Shaping a nanobody against a maleylpyruvate isomerase domain

The target, a mycothiol-dependent maleylpyruvate isomerase metal-binding domain-containing protein: MSNLSAERSRQALTEHTRRLAEAAGAAEPDAPVPTCPGWTVADLVAHVGQTQHWVADIVEHRIADPSQLPTEMAEVPTDASAWPAWLVDGGARVVAAFDDAALVEPVFNAAGDDRTGGVFWLQSQLNEAVIHGYDAAAAAVGDIAVDFDIDADVAAELITNHLAMLTSPTWAALRPESAMAVGGAGESLHWHADDLDASGEWLIERGTDGATWQPGHGTADATVRGPAGVLLLILTRRLPLSAVSPDVVRLDGDAELVGHWVANTAHIAD

The starting binder, a nanobody numbered sequentially along its chain: DVQLQASGGGSVQAGGSLRLSCVASQNVIGLNLLGWYRQVPGSQRERVALIRFGVINYAGSVEGRFTISRDNAKNSIYLQMNNLKPEDSAVYYCRAEIRRDYWGQGTQVTVSS

Predicted starting complex, target first:
């Protein structure tokens, strides 16, 4: 369920990897990452770079069997001055791995849903670059609230990916308490990206068997409306709704429902 | 520094169940590697169940019987062990890897015939 072309996804991944590398290089290695409590910039760099090489290994070798997933991590450069180039090089490796064949041939899909593994990993790596790019920018400034431009089409794709992952079999198996917390009696949420045409809306329903979602407009118990990039950062708990001007993001309806959703579904340092 | 505290071990008859817990002192759940190893005296530690970049891998000898899970709000991972066999007897260690390896102190599991 991707609305972003593979070419656009590769371009965005390249761009956001470059921005992440620059921000990480501008931050002190031992500086805390305010959006990822307990992490330093060194931890963030290690995570992003090792994930790049691990995913590239999976895709390059068409690993479809989870028992054959790589068991070793790429070595992180000991000299922090090498980190920006290492991250850019890792991003280039990932982008090159996602050729058209990789997107259709069998590759392990960690979500366990109907996407091909190549599509899953491309979307996953784009998410890593964008969200951890925000984390790096926050660390460089020393504040959880930083100006960070995310193109609306990219942000919408990542909101869709976020919801697809949260409703995937792998999420429920790994995080049963979170899966239970998002079930309900039919409560509904509407997220509306107001800088997009038709593709910027998502409806969520909290059913007795867990949460479901679909694209599109509808009436809901709560609606959160604003630019797609800001909605993405709220949904991933990088930016609290309370830190955003009501002129930028408007909440109509049940605020406690929105708070509960974000608290139980956001990926902090994941 | 990260501290890992493992608990939940004990003695059980074959066919029984136990649930292990590992609590981290700070938010390291979901980084690069988290999971469980086990060790019998005189042997090397062996992998039991790992979460690596969000992907679960089980050792073949425990697949279908053991389930790893996590609770990010409590900085915890768990190992539900069902249909236990005497060969599952070991000290079970939790592990986290960020830039360094961090290991819990171990919790003993003893399965009697």
């Amino acid at each position: 369920m991707s609305n972003l072309s593979a070419e656009r996804s590769r371009q965005a991944l390249t761009e956001h990897t470059r921005r992440l590398a620059e921000a990480a290089g501008a931050a002190e290695p031992d500086a805390p990452v305010p959006t990822c409590p307990g992490w330093t910039v060194a931890d963030l760099v290690a995570h992003v770079g090792q994930t790049q090489h691990w995913v590239a290994d999976i895709v390059e070798h068409r690993i479809a069997d989870p028992s054959q997933l790589p068991t070793e991590m790429a070595e992180v450069p000991t000299d922090a001055s090498a980190w920006p180039a290492w991250l850019v090089d890792g991003g280039a490796r990932v982008v090159a791995a996602f050729d058209d064949a990789a997107l259709v041939e069998p590759v392990f899909n960690a979500a366990g849903d109907d996407r091909t593994g190549g599509v899953f990993w491309l979307q996953s790596q784009l998410n890593e670059a964008v969200i951890h790019g925000y984390d790096a920018a926050a660390a460089a400034v020393g504040d959880i609230a930083v100006d960070f431009d995310i193109d609306a089409d990219v942000a919408a794709e990542l909101i869709t990916n976020h919801l697809a992952m949260l409703t995937s079999p792998t999420w429920a198996a790994l995080r049963p308490e979170s899966a239970m917390a998002v079930g309900g009696a039919g409560e509904s949420l509407h997220w509306h990206a107001d800088d997009l045409d038709a593709s910027g809306e998502w409806l969520i329903e909290r059913g007795t068997d867990g949460a479901t979602w679909q694209p599109g407009h509808g009436t809901a118990d709560a609606t959160v409306r604003g630019p797609a990039g800001v909605l993405l950062l709220i949904l991933t708990r990088r930016l609290p709704l309370s830190a955003v001007s009501p002129d930028v993001v408007r909440l109509d309806g049940d605020a406690e429902l929105v708070g509960h959703w974000v608290a139980n579904t956001a990926h902090i340092a994941d | 520094d990260v501290q890992l505290q493992a608990s939940g071990g004990g003695s059980v008859q074959a066919g029984g169940s136990l649930r292990l817990s590992c609590v981290a002192s700070q938010n390291v759940i979901g980084l690069n590697l988290l999971g469980w190893y086990r060790q019998v005296p005189g042997s090397q530690r062996e992998r039991v169940a790992l979460i690596r970049f969000g992907v679960i891998n089980y050792a073949g000898s425990v697949e279908g019987r053991f389930t790893i899970s996590r609770d990010n709000a409590k900085n915890s991972i768990y190992l539900q062990m069902n249909n236990l066999k005497p060969e599952d007897s070991a000290v079970y260690y939790c592990r986290a890897e960020i830039r360094r390896d961090y290991w819990g102190q171990g919790t003993q599991v003893t399965v009697s015939s």

The site combined helices bearing the target's D43, H47, Q50 and W54 with loops bearing W39, T71 and M73. The binder's CDR1 loop lay by W39 and H47, CDR2 covered W54, and CDR3 reached D43. All structures and binding effects here came from computation, not measurement.

The first variant, R100N in the binder's CDR3, was predicted to strengthen binding and became the best design so far. Neither side chain touched the target consistently, so any benefit was probably indirect. Nearby, the binder's I98 settled against the target's W39.

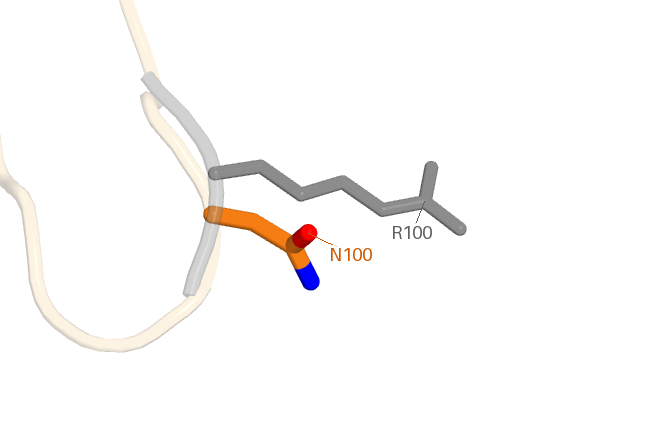
R100N, with no target residue close enough to draw; close-ups show old side chains in gray, new ones in orange and target residues in blue. In every panel, a dashed line is a polar contact in that particular model; only those that persist from model to model count as bonds in the text.

Together, G30N, R52T, N57S and R99Y left the binder's predicted hold far looser, and no reliable pose emerged. The binder's R52 had rested on the target's W54 and M73, and its R99 had formed a salt bridge with the target's D43. Tyrosine cannot supply that charge, but any of the mutations could have been responsible.

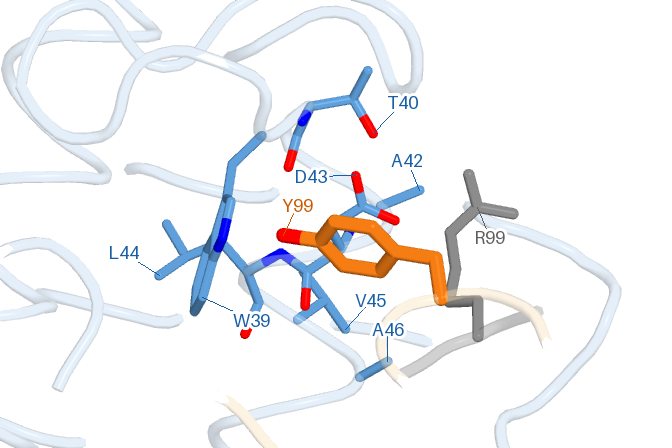
R99Y near the target's A42, D43 and A46, with the variant laid onto the earlier pose.

For I29S, G30S, N32D and I98G, the computed call was that binding went up, and all four were kept. In CDR1, S29 met the target's D270, while S30 lay against its W39 and hydrogen-bonded to it through the backbone. The binder's D32 kept a hydrogen bond to the target's H47 but lost the one to Q50, and G98 gave up the isoleucine's packing on W39 and D43. No single mutation could take the credit.

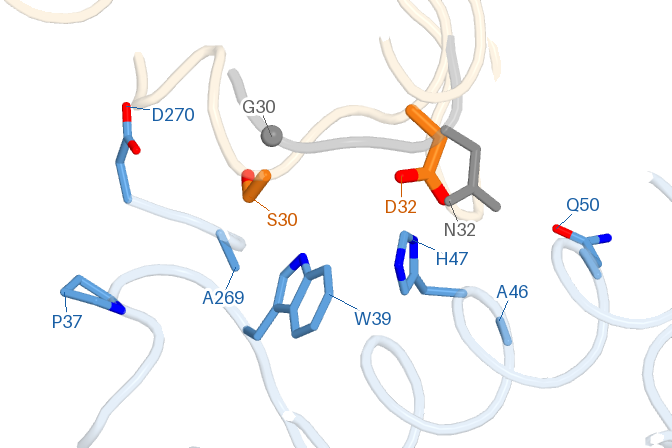
N32D and G30S beside the target's W39, H47 and Q50.

With D32E, the modelled complex was far less stable. Glutamate still hydrogen-bonded to the target's H47 and also reached M73, but the binder lost its S30 backbone bond to W39 and its packing on the target's L174. The extra carbon may have nudged the binder out of place.

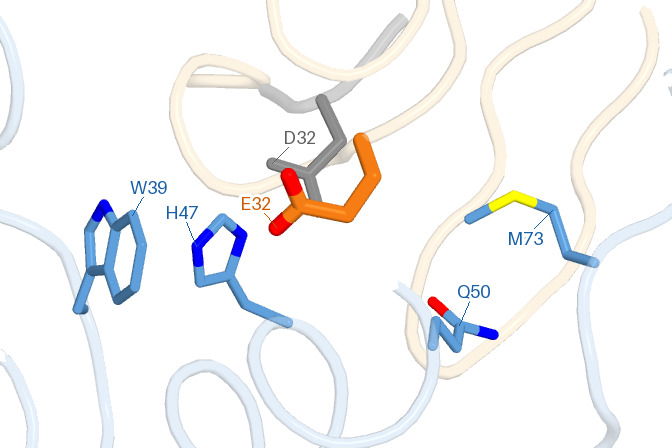
D32E among the target's W39, H47, Q50 and M73.

When S30A, V55R, I56V and N57Y were introduced, the predicted verdict was severe impairment, with no dependable pose. The binder's V55 had nestled against the target's W54 and F108, an aromatic patch that probably suited a long, charged arginine poorly. Yet the other three positions had also touched the target, so the cause remained open.

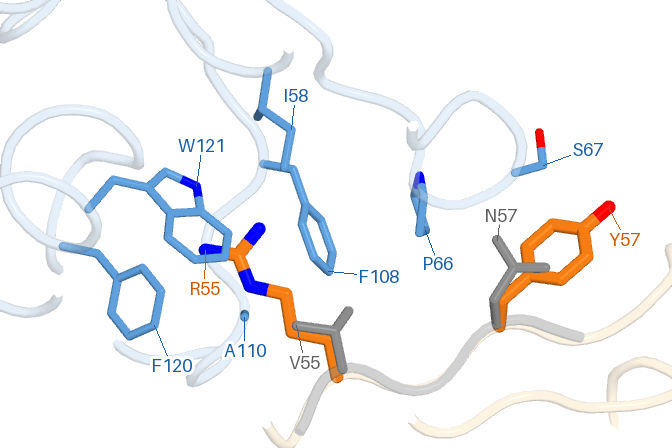
V55R and N57Y near the target's P66, F108 and W121, with the variant laid onto the earlier pose.

For the S29T variant, predicted affinity improved, giving a new best design so far. Serine had leaned on the target's D270, whereas threonine hydrogen-bonded to W39 and the backbone of A269. Its added methyl group may have helped orient the hydroxyl. The binder's G98 also gained a backbone hydrogen bond to the target's Q50, though S30 lost its own to W39.

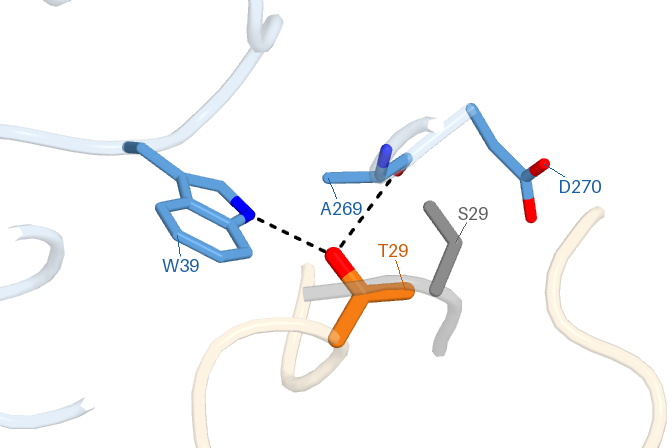
S29T with the target's W39, A269 and D270.

The combination of S30N, F53I, G54V and E97D was predicted to weaken binding greatly and gave no trustworthy pose. The binder's F53 had spread across the target's Q50, T51, W54 and M73, a surface isoleucine would struggle to cover. That was a plausible cause, though it was not tested alone.

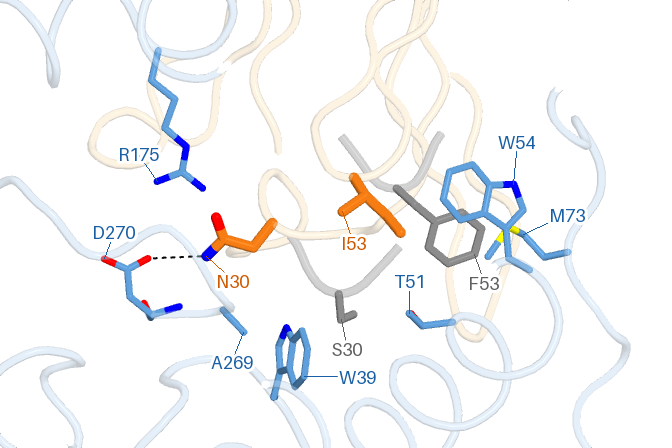
F53I and S30N near the target's W39, T51, W54 and M73.

E97Q with R99V made the computed grip much looser. The binder's Q97 only grazed the target's M73, where glutamate had packed. V99 lost the arginine's salt bridge to the target's D43 and hardly reached A42 or A46, suggesting that CDR3 had lost its footing.

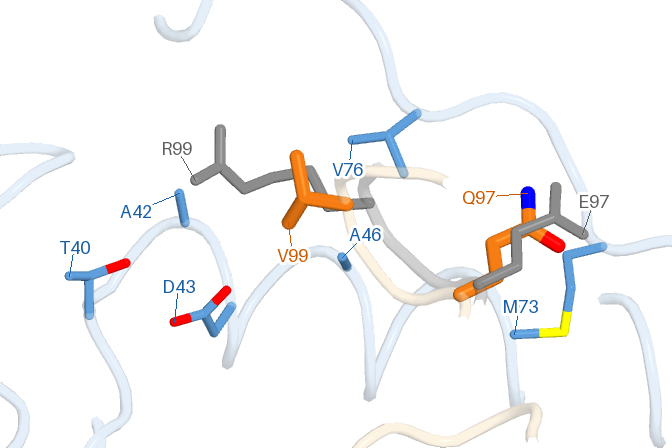
R99V and E97Q near the target's A42, D43, A46 and M73.

With D32V, F53V, V55Y and G98S, predicted binding was sharply down, and the pose was uncertain. Valines could reproduce neither the binder's D32 hydrogen bond to the target's H47 nor the broad face of its F53. Larger residues at binder positions 55 and 98 might also have caused crowding.

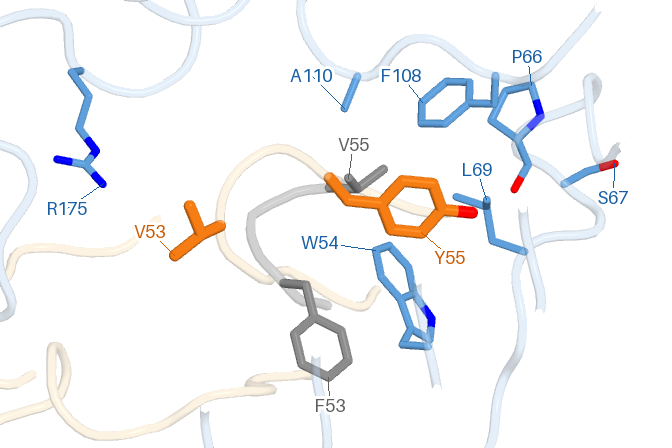
F53V and V55Y near the target's W54, L69 and F108, with the variant laid onto the earlier pose.

Restoring asparagine through D32N gave a much less stable complex in the model. The binder's N32 hydrogen-bonded to the target's H47 and Q50 and touched M73, so lost contacts did not explain the result. Taken with D32E, it suggested that both aspartate's negative charge and its short reach suited the spot beside the histidine.

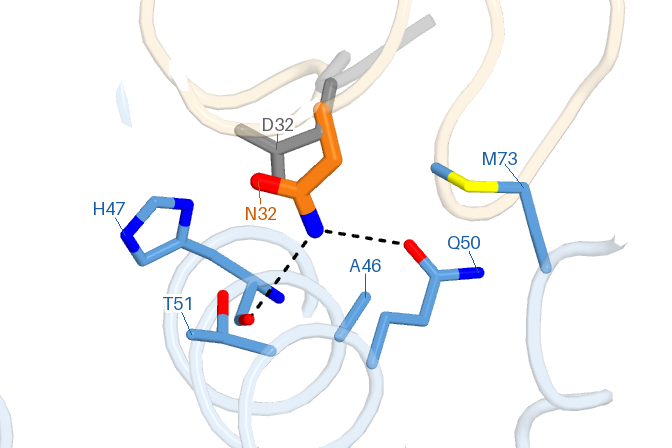
D32N among the target's H47, Q50 and M73.

For R99V alone, the computed verdict was heavy impairment. The binder again lost its salt bridge to the target's D43, and valine merely brushed D43 and A46. In this design, the arginine's charge and reach appeared to matter.

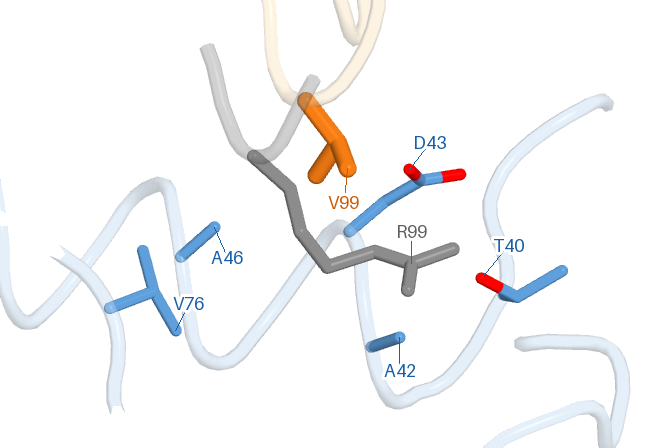
R99V beside the target's A42, D43 and A46.

With R52I, expected affinity declined steeply. The binder's arginine had hydrogen-bonded to the backbone of the target's P70 and lain against T71, whereas isoleucine found no lasting partner. The pose shifted, and CDR1 lost contacts with the target's W39, D43 and M73, so the arginine may have been steadying this design.

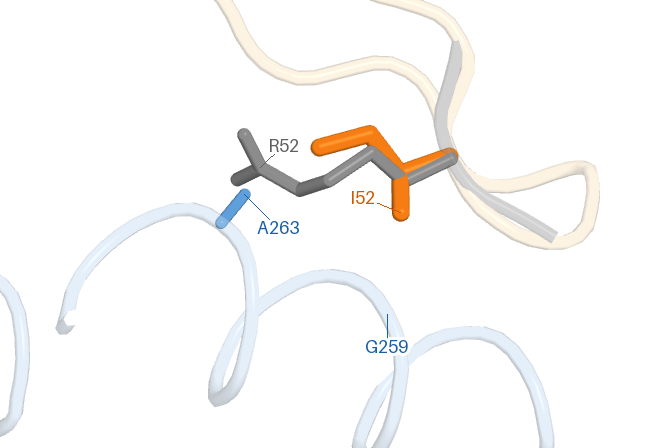
R52I near the target's G259 and A263, with the old binder laid onto the new pose.

S30P was predicted to weaken binding, though less drastically. Like serine, the binder's proline sat against the target's W39 and D43, so the contacts offered little explanation. Its rigid ring may have constrained CDR1 unhelpfully.

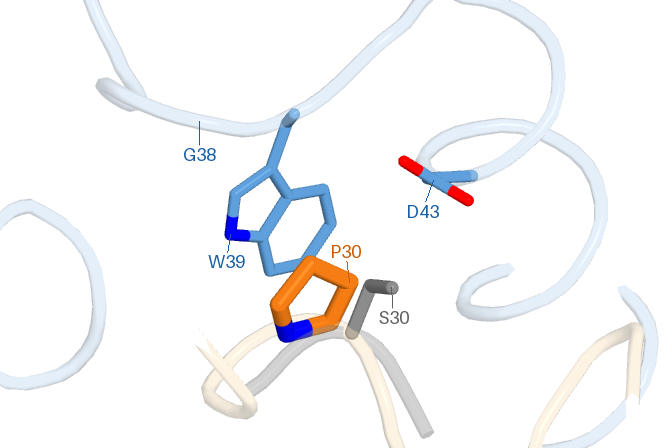
S30P beside the target's G38, W39 and D43.

Combining R52I, V55I, E97Q and R99V tightened the predicted hold, and this became the best design so far. The binder's I52 now packed against the target's T71, as did its R47 and L50. Its I55 kept the valine's contacts with the target's W54, L69 and F108, Q97 stayed on M73, and V99 rested on A42 without the D43 salt bridge.

R52I and R99V had each fared badly alone, as had E97Q paired with R99V. V55I was the only newcomer, but it was never isolated. The four may have allowed a snugger, more hydrophobic fit that needed neither arginine.

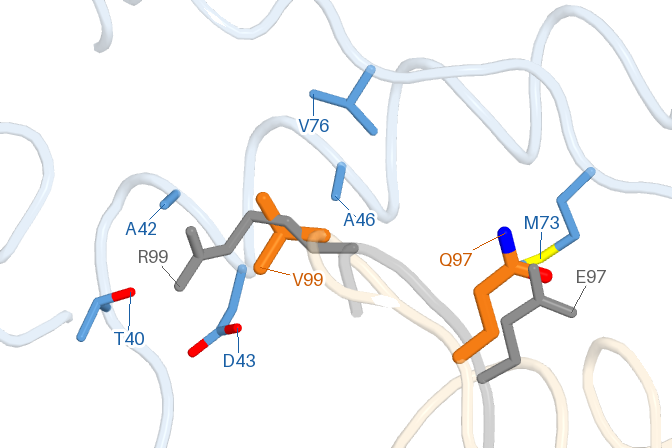
R99V and E97Q near the target's A42, D43, A46 and M73.

For L33D and L50F, the model put binding far down and found no convincing pose. The binder's L33 had packed against the target's M73, and its L50 against T71. A charge beside methionine or a bulky ring beside threonine could each have spoiled the fit.

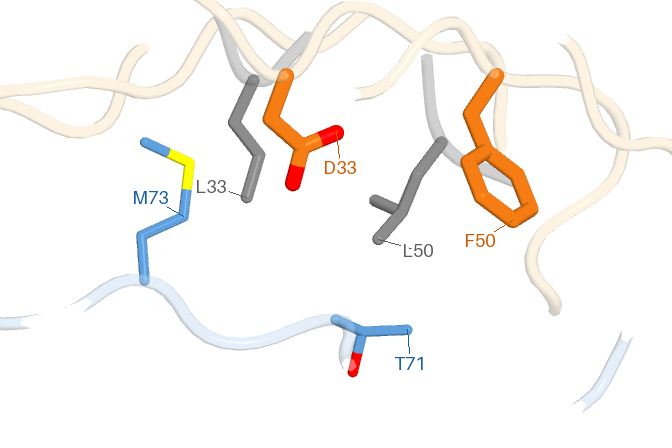
L33D and L50F beside the target's T71 and M73.

With V28I and N57L, the complex was predicted to be more stable, and both were kept. Binder position 28 made no persistent contact before or after. Asparagine at 57 had only skimmed the target's P66, S67 and T71, while leucine packed against L69, plausibly extending the hydrophobic patch. The binder's R95 also gained a salt bridge to the target's E72, and T29 recovered a hydrogen bond to W39 lost in the preceding best design. The two mutations' contributions were not separated.

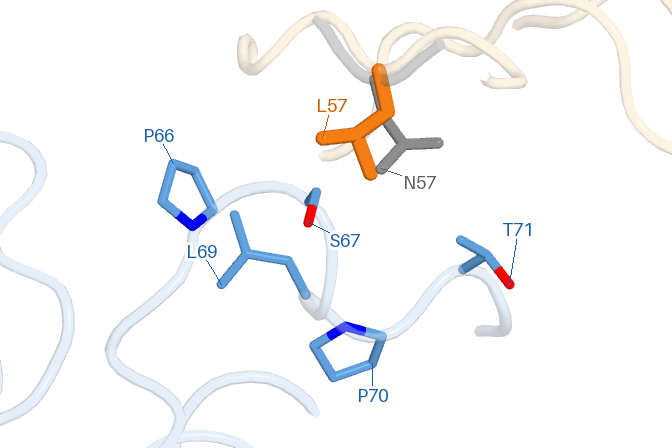
N57L along the target's P66, S67, L69, P70 and T71.

That variant was the best overall, with a confidently modelled interface and far better predicted binding than the start. Its sequence: DVQLQASGGGSVQAGGSLRLSCVASQNITSLDLLGWYRQVPGSQRERVALIIFGIILYAGSVEGRFTISRDNAKNSIYLQMNNLKPEDSAVYYCRAQGVNDYWGQGTQVTVSS

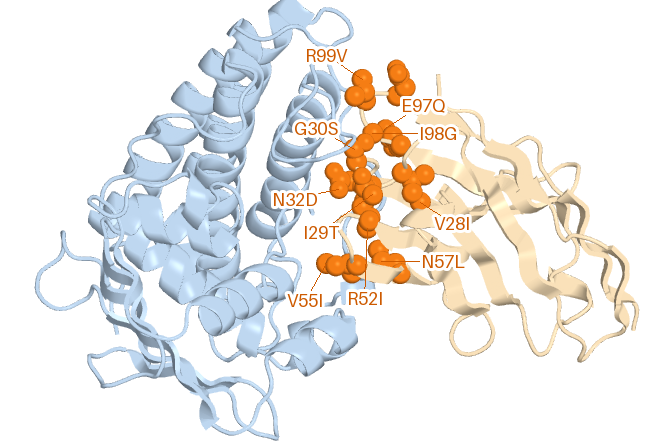
The final complex, with the target in pale blue, the binder in pale orange and side chains that differ from the start as orange spheres.

The predictions favored small polar residues in the binder's CDR1: threonine at 29 to hydrogen-bond with the target's W39, serine at 30 against W39 and D43, and aspartate at 32 beside H47. They disfavored proline at 30 and, strongly, glutamate or asparagine at 32.

Across the target's W54, L69, T71, M73 and F108, the favored binder offered a hydrophobic surface, with an aromatic F53 supported by L33, L50, I52, I55 and L57. Variants that shrank position 53, put arginine or tyrosine at 55, or charged position 33 scored poorly, though always alongside other mutations.

In CDR3, the favored arrangement set the binder's R95 against the target's E72, Q97 on M73, the G98 backbone by Q50, and V99 on A42 and A46. The predictions warned against removing either binder arginine at 52 or 99 alone: the hydrophobic replacements were favored only when made together, along with V55I and E97Q.